Reshaping a nanobody against a putative sulfur carrier protein

A leucine on a short helix, with acidic loop residues nearby, marked the binding site on our target, a putative sulfur carrier protein from Gammaproteobacteria. Every structure and every effect on binding described here came from computation, not experiment.

The target sequence was: MSTIQVELPAALQPLADGAAVMALDGTSVGDALAALQARHLAVGQRILTRGGALREHVNIFLDEDDVRALAGLETPLAGYRRMTIVPSVAGG

The starting nanobody was: DVQLQESGGGLVQAGGSLRLSCAASGSIFSGNAVGWWRQAPGKEREFVARISPSGGPVLADSVKGRFTISIDSAENTLALQMNRLKPEDTAVYYCFAAYGRLYWGQGTQVTVSS

This is the structural model for those sequences.
């Protein structure tokens, strides 16, 4: 179980009661996102599909590593300090 | 399918050194997050060290200053140099790689006697 500092993009902050950063616990990226969704349902819905997959236009970085280049939602959090959620540019 | 195989484990006295190696069946150590985890008896697997695509090595606080992680691209091997070993370093050490999915080795036992 690891604690990760999750940084939200400005567009999602109103859906998280204005929070720009929050600490979440989990073993994997997926665990941390599930915890985020449990705390702020609307934020989670912007990040994950109903099937639990990462939405196509949402990128997640652990520190500076793109999780899609790692193991996606299964990527372990241990050894990372920060998770950054970034919407990709539409049409991009 | 990628396979990882650890070697170099064994019994060593406290204060001693060991060098673990991890060989891969494919060229996966360049450009991927690769590293080492360990599991002591009765405990959960814990992070030891990694080299990631975006940065240099990252080590757990408990081993920082004592362990060094490196990649030999020519030999396609990942190494963990463990110095000033302590009894609490006793564990099965696992090589791992994160490249689209997780790959784990079978583990190599390191036992540090007091």
């Amino acid at each position: 179980m690891s604690t990760i500092q999750v940084e939200l993009p400005a567009a999602l902050q109103p859906l998280a009661d204005g929070a720009a950063v929050m600490a979440l616990d989990g073993t994997s990226v997926g665990d941390a996102l599930a915890a985020l969704q449990a705390r702020h349902l609307a934020v989670g819905q912007r990040i994950l599909t109903r099937g639990g997959a990462l939405r196509e236009h949402v990128n997640i970085f652990l520190d500076e590593d793109d999780v899609r280049a790692l193991a996606g939602l299964e990527t372990p959090l241990a050894g990372y300090r920060r998770m950054t959620i970034v919407p990709s540019v539409a049409g991009g | 399918d990628v396979q990882l195989q650890e070697s170099g484990g064994g019994l060593v006295q406290a204060g001693g050194s060991l060098r673990l190696s991890c060989a891969a069946s494919g060229s996966i150590f360049s450009g991927n997050a690769v590293g080492w985890w360990r599991q002591a008896p009765g405990k959960e697997r814990e992070f030891v060290a990694r080299i990631s695509p975006s940065g240099g090595p990252v080590l757990a606080d408990s081993v920082k200053g004592r362990f060094t992680i490196s990649i030999d691209s020519a030999e396609n091997t990942l190494a963990l140099q463990m110095n000033r070993l302590k009894p609490e370093d006793t564990a099965v050490y696992y090589c791992f790689a994160a490249y689209g999915r997780l790959y784990w080795g079978q583990g190599t036992q390191v036992t540090v006697s007091s």

That leucine, target Leu70, met the binder's Pro53 in CDR2 and Ala98 and Gly100 in CDR3. The binder's CDR2 also reached target Glu64 and Asp65, while its Trp37, Phe47 and Arg50 lay along the target loop from Pro76 to Tyr80. Each variant was made from the best design so far, the parent sequence.

We begin with S52Y, which replaced a CDR2 serine that hydrogen-bonded to target Asp65. For predicted binding, it was very harmful. The variant could not be placed reliably on the target, perhaps because a bulky ring could not fit where the small hydroxyl had sat.

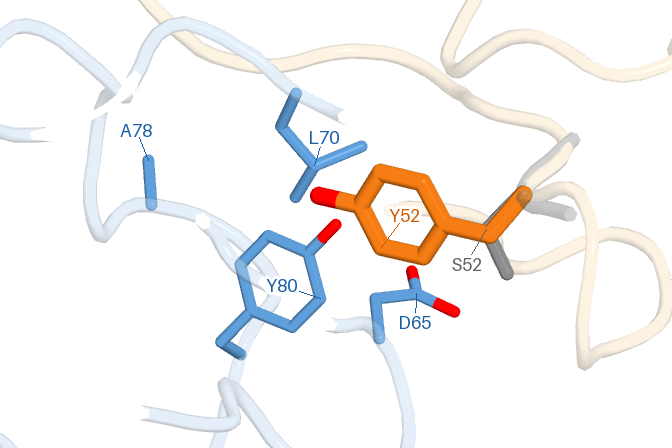
S52Y is laid onto the parent's pose near target Asp65 and Tyr80, with the old side chain gray, the new one orange and target residues blue. Throughout, dashed lines are the polar contacts of just the one model drawn; some don't hold up in repeat predictions, and the text doesn't count them.

S52H+G100V+R101D changed the same serine, a glycine whose backbone bonded to that of target Leu70, and an arginine that grazed target Leu70 and Ala71. This variant was predicted to perform far worse than the parent sequence. No dependable complex emerged, and the blame could not be assigned to any one substitution.

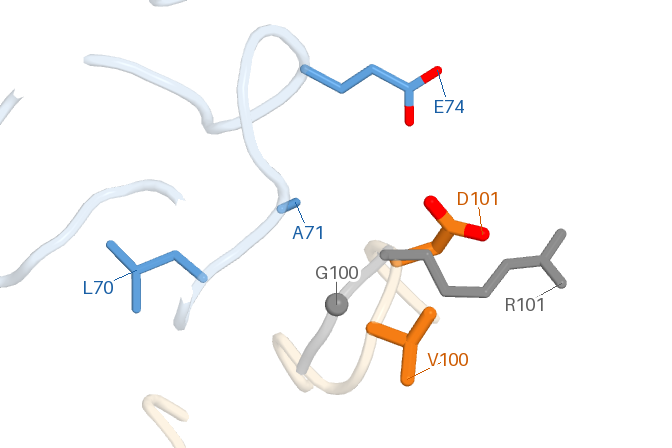
G100V and R101D are overlaid on the parent's pose beside target Leu70, Ala71 and Glu74.

L102S replaced a CDR3 leucine resting against target Ala71 and Pro76. Placed in the parent sequence, it shifted computed binding sharply for the worse. The binding geometry became uncertain, and serine was probably too short and polar to cover that nonpolar patch.

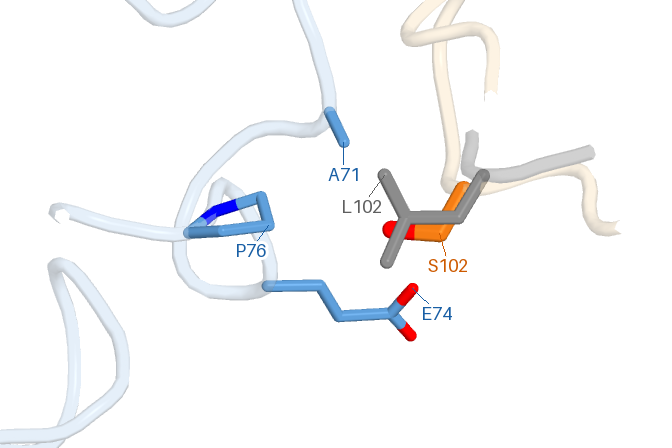
L102S is shown with target Ala71, Glu74 and Pro76.

P53K exchanged the CDR2 proline that leaned on target Leu70. The short version: likely much better binding, and this became the parent sequence. Lys53 itself made no lasting contact, but binder Arg101 gained a backbone hydrogen bond with target Leu70, while binder Ser54 lost its backbone bond to target Asp65. Removing the rigid proline may have let the loops settle differently.

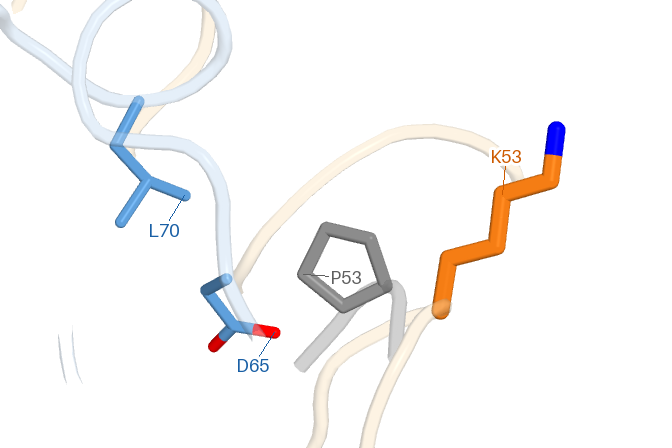
P53K is shown with target Asp65 and Leu70.

S52K put a positive charge in place of the serine bonded to target Asp65. Carrying it, the binder formed a far weaker modelled interaction than the parent sequence did. Lys52 made a salt bridge with that aspartate, but binder Ser54 lost its contact with target Glu64. As with tyrosine, size may have been the problem, outweighing the matched charges.

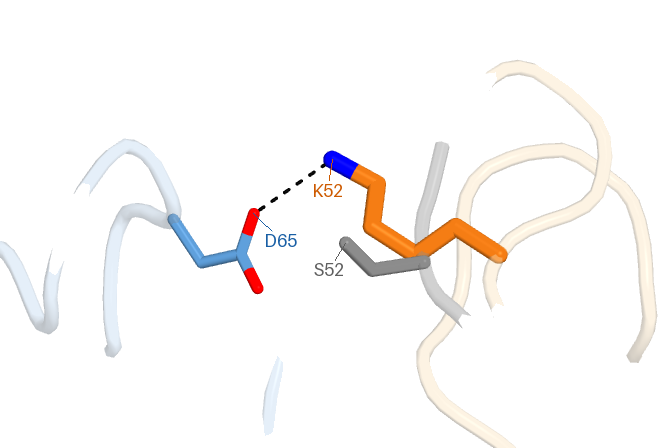
S52K is shown with target Asp65.

R101M altered the CDR3 arginine whose backbone now bonded to target Leu70. The substitution was harmful to predicted binding. Methionine only brushed target Leu70 and Ala71, and the bond was gone. Since either residue has the backbone atoms for that bond, the side chain probably acted indirectly, through the loop's shape.

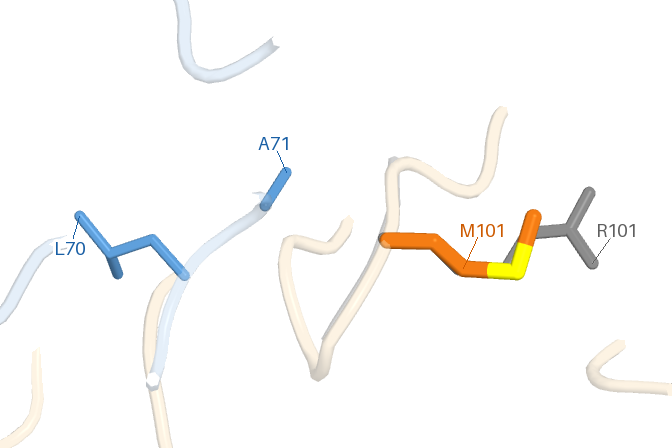
R101M appears beside target Leu70 and Ala71.

G100K added a side chain to the glycine that, in this parent, made backbone hydrogen bonds with target Ala69 and Leu70. The variant performed worse than the parent sequence in the calculation. Lys100 kept only the Leu70 bond, and binder Arg101 lost its own. Glycine's flexibility probably helped CDR3 lie close to the helix.

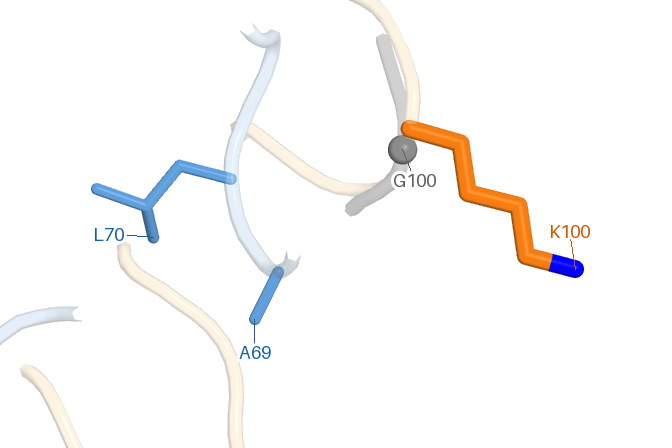
G100K appears beside target Ala69 and Leu70.

S54N lengthened a CDR2 residue lying against target Glu64 and Asp65. It left predicted binding about where it was, and was not kept. Asparagine touched target Glu64 and hydrogen-bonded to its backbone but no longer rested on Asp65, apparently an even trade.

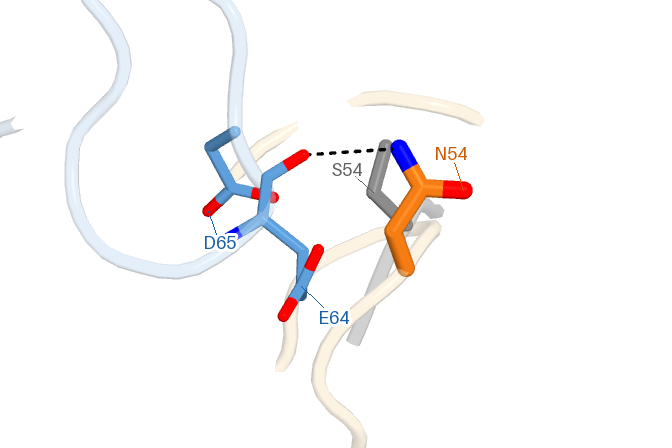
S54N appears beside target Glu64 and Asp65.

A98L enlarged the CDR3 alanine that sat against target Leu70. In short, binding was likely worse. Leu98 still met that leucine, but binder Leu102 lost its hold on target Ala71 and Pro76, suggesting that the added bulk displaced a useful neighbour.

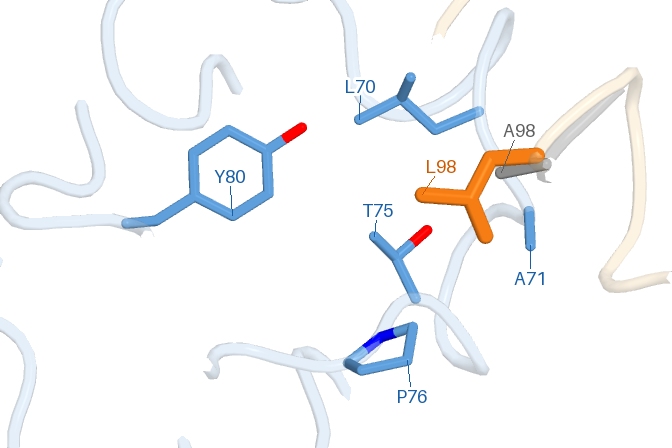
A98L is shown among target Leu70, Ala71, Pro76 and Tyr80.

A98H offered target Leu70 a polar ring instead of the same alanine's methyl group. With it, the binder's expected interaction was much weaker than that of the parent sequence. No reliable arrangement was found; histidine was plausibly both too large and too polar for this spot.

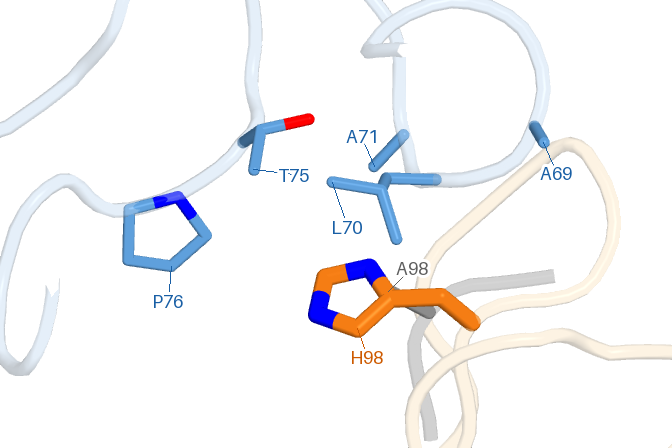
A98H is shown among target Ala69, Leu70, Ala71 and Pro76.

A98G removed the methyl group that touched target Leu70. For computed binding, this was severely harmful. The binder's placement was again uncertain, and glycine may have left a gap or loosened the loop. Alanine thus seemed to be about the size this position could use.

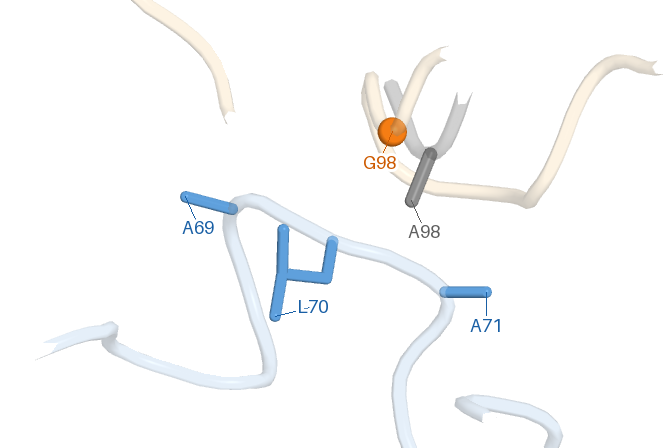
A98G is shown with target Ala69, Leu70 and Ala71.

N32G+S54R+R101T changed all three binding loops. The binder's Asn32 had hydrogen-bonded to the backbone of target Ala69, its Ser54 had rested on target Glu64 and Asp65, and its Arg101 had shared a backbone bond with target Leu70. The variant was predicted to perform better than the parent sequence and took its place. All three new residues merely skimmed the target, so the contacts did not explain the gain. Arginine near two acidic residues might have helped electrostatically, but no substitution was tested alone.

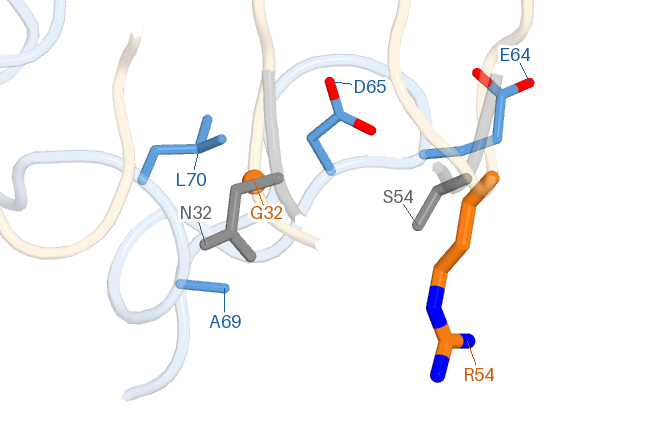
S54R and N32G are shown with target Glu64, Asp65, Ala69 and Leu70.

G32N+G55D+V58I changed three lightly engaged binder residues: Gly32 near target Ala69 and Leu70, Gly55 near target Glu64 and Asp65, and Val58 near target Gly79. Together they caused a large unfavorable shift in predicted binding. There was no trustworthy structure to inspect. The new aspartate might have been repelled by the acidic loop, though its effect was not isolated.

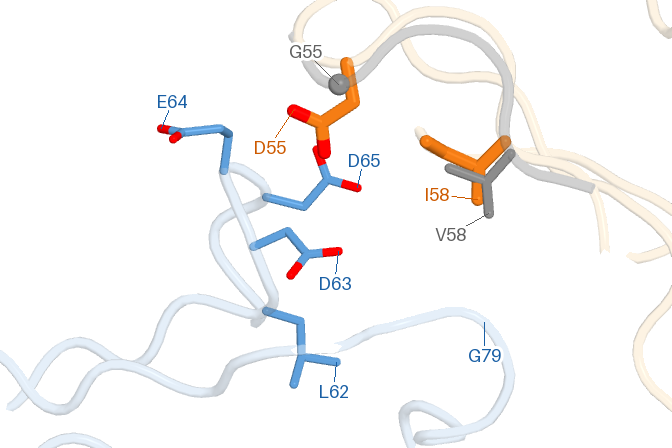
G55D and V58I are shown with target Asp63, Glu64, Asp65 and Gly79.

R54D+V58I+T101G also replaced glancing contacts, those of the arginine with target Glu64 and Asp65, the valine with target Gly79, and the threonine with target Leu70 and Ala71. The short version was likely worse binding. Binder Asp54 and Ile58 stayed peripheral, while its Gly101 and Gly100 gained backbone bonds with target Leu70 and Ala69, respectively. Charge repulsion at the acidic loop may have outweighed those bonds, although the other substitutions could have contributed.

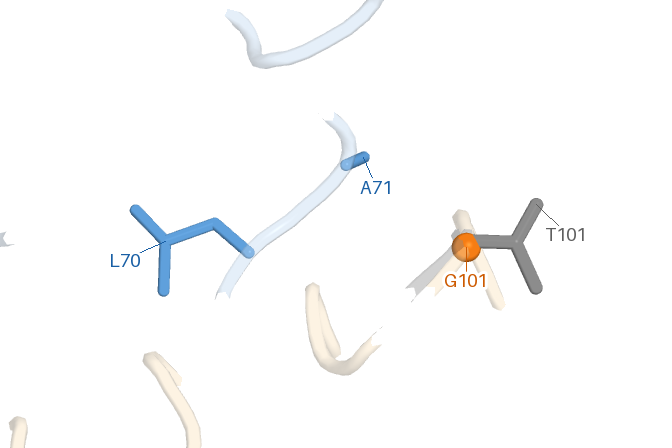
T101G appears beside target Leu70 and Ala71.

G32L+R50M+G55H replaced the two glycines bordering the target's helix and acidic loop, along with binder Arg50, which hydrogen-bonded to the backbone of target Gly79 and both bonded to and lay against target Tyr80. Carrying these, the binder formed a far weaker predicted interaction than the parent sequence did. Its position could not be settled. Methionine could not supply arginine's hydrogen bonds, which was one plausible cause among the three changes.

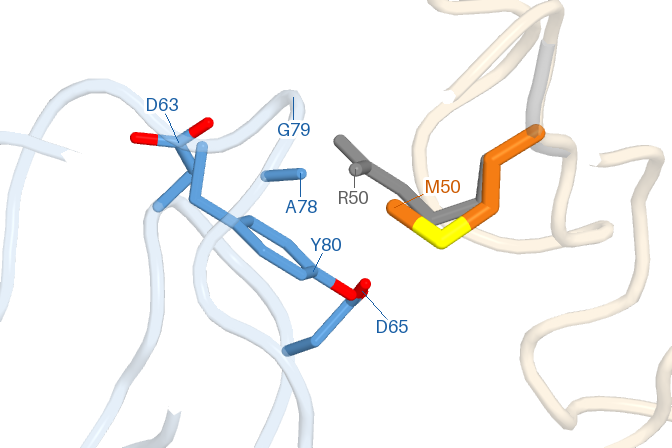
R50M is overlaid on the parent's pose near target Asp63, Asp65, Gly79 and Tyr80.

G32R+A98V+Y99D changed the alanine against target Leu70 and two binder residues that lightly touched target Ala69 and Leu70. For modelled binding, the combination was very harmful. No convincing complex resulted. Crowding by valine would fit the earlier results at binder position 98, but either new charge could also have mattered.

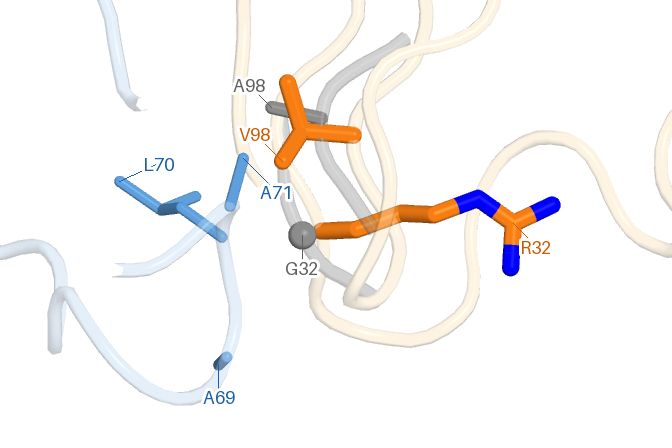
A98V and G32R are overlaid on the parent's pose beside target Ala69, Leu70 and Ala71.

The best design overall carried N32G+P53K+S54R+R101T. It was predicted to bind far better than the starting nanobody, with moderate confidence in the modelled interface.

Its sequence was: DVQLQESGGGLVQAGGSLRLSCAASGSIFSGGAVGWWRQAPGKEREFVARISKRGGPVLADSVKGRFTISIDSAENTLALQMNRLKPEDTAVYYCFAAYGTLYWGQGTQVTVSS

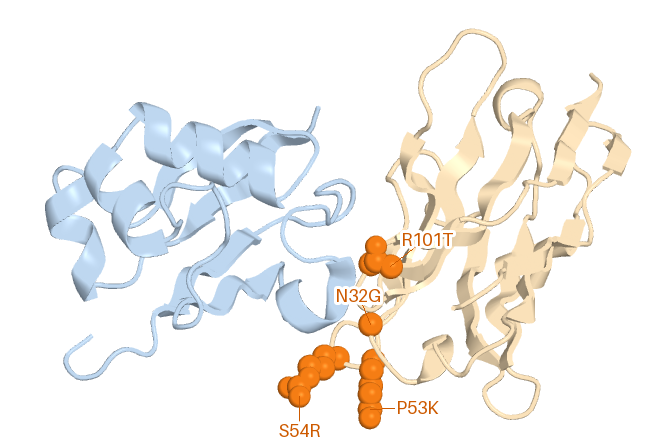
The final complex is shown with the target pale blue, the binder pale orange and the side chains that differ from the start as orange spheres.

So what did this target want from a binder? At its helix, the predictions favored a small nonpolar Ala98 against target Leu70, a flexible Gly100 bonding to that leucine's backbone, and a hydrophobic Leu102 over target Ala71 and Pro76. At target Asp65, they favored the small hydroxyl of binder Ser52. The binder's aromatic framework residues Trp37 and Phe47 and its hydrogen-bonding Arg50 covered the target's Pro76 to Tyr80 loop, though the aromatics were never varied and the arginine never alone.

The predictions also preferred lysine to proline at binder position 53, and favored the binder's Gly32, Arg54 and Thr101 as a set. They argued against bulk at binder positions 52, 98 and 100, against trimming the side chains at 98 and 102, and, more tentatively, against negative charge facing target Glu64 and Asp65.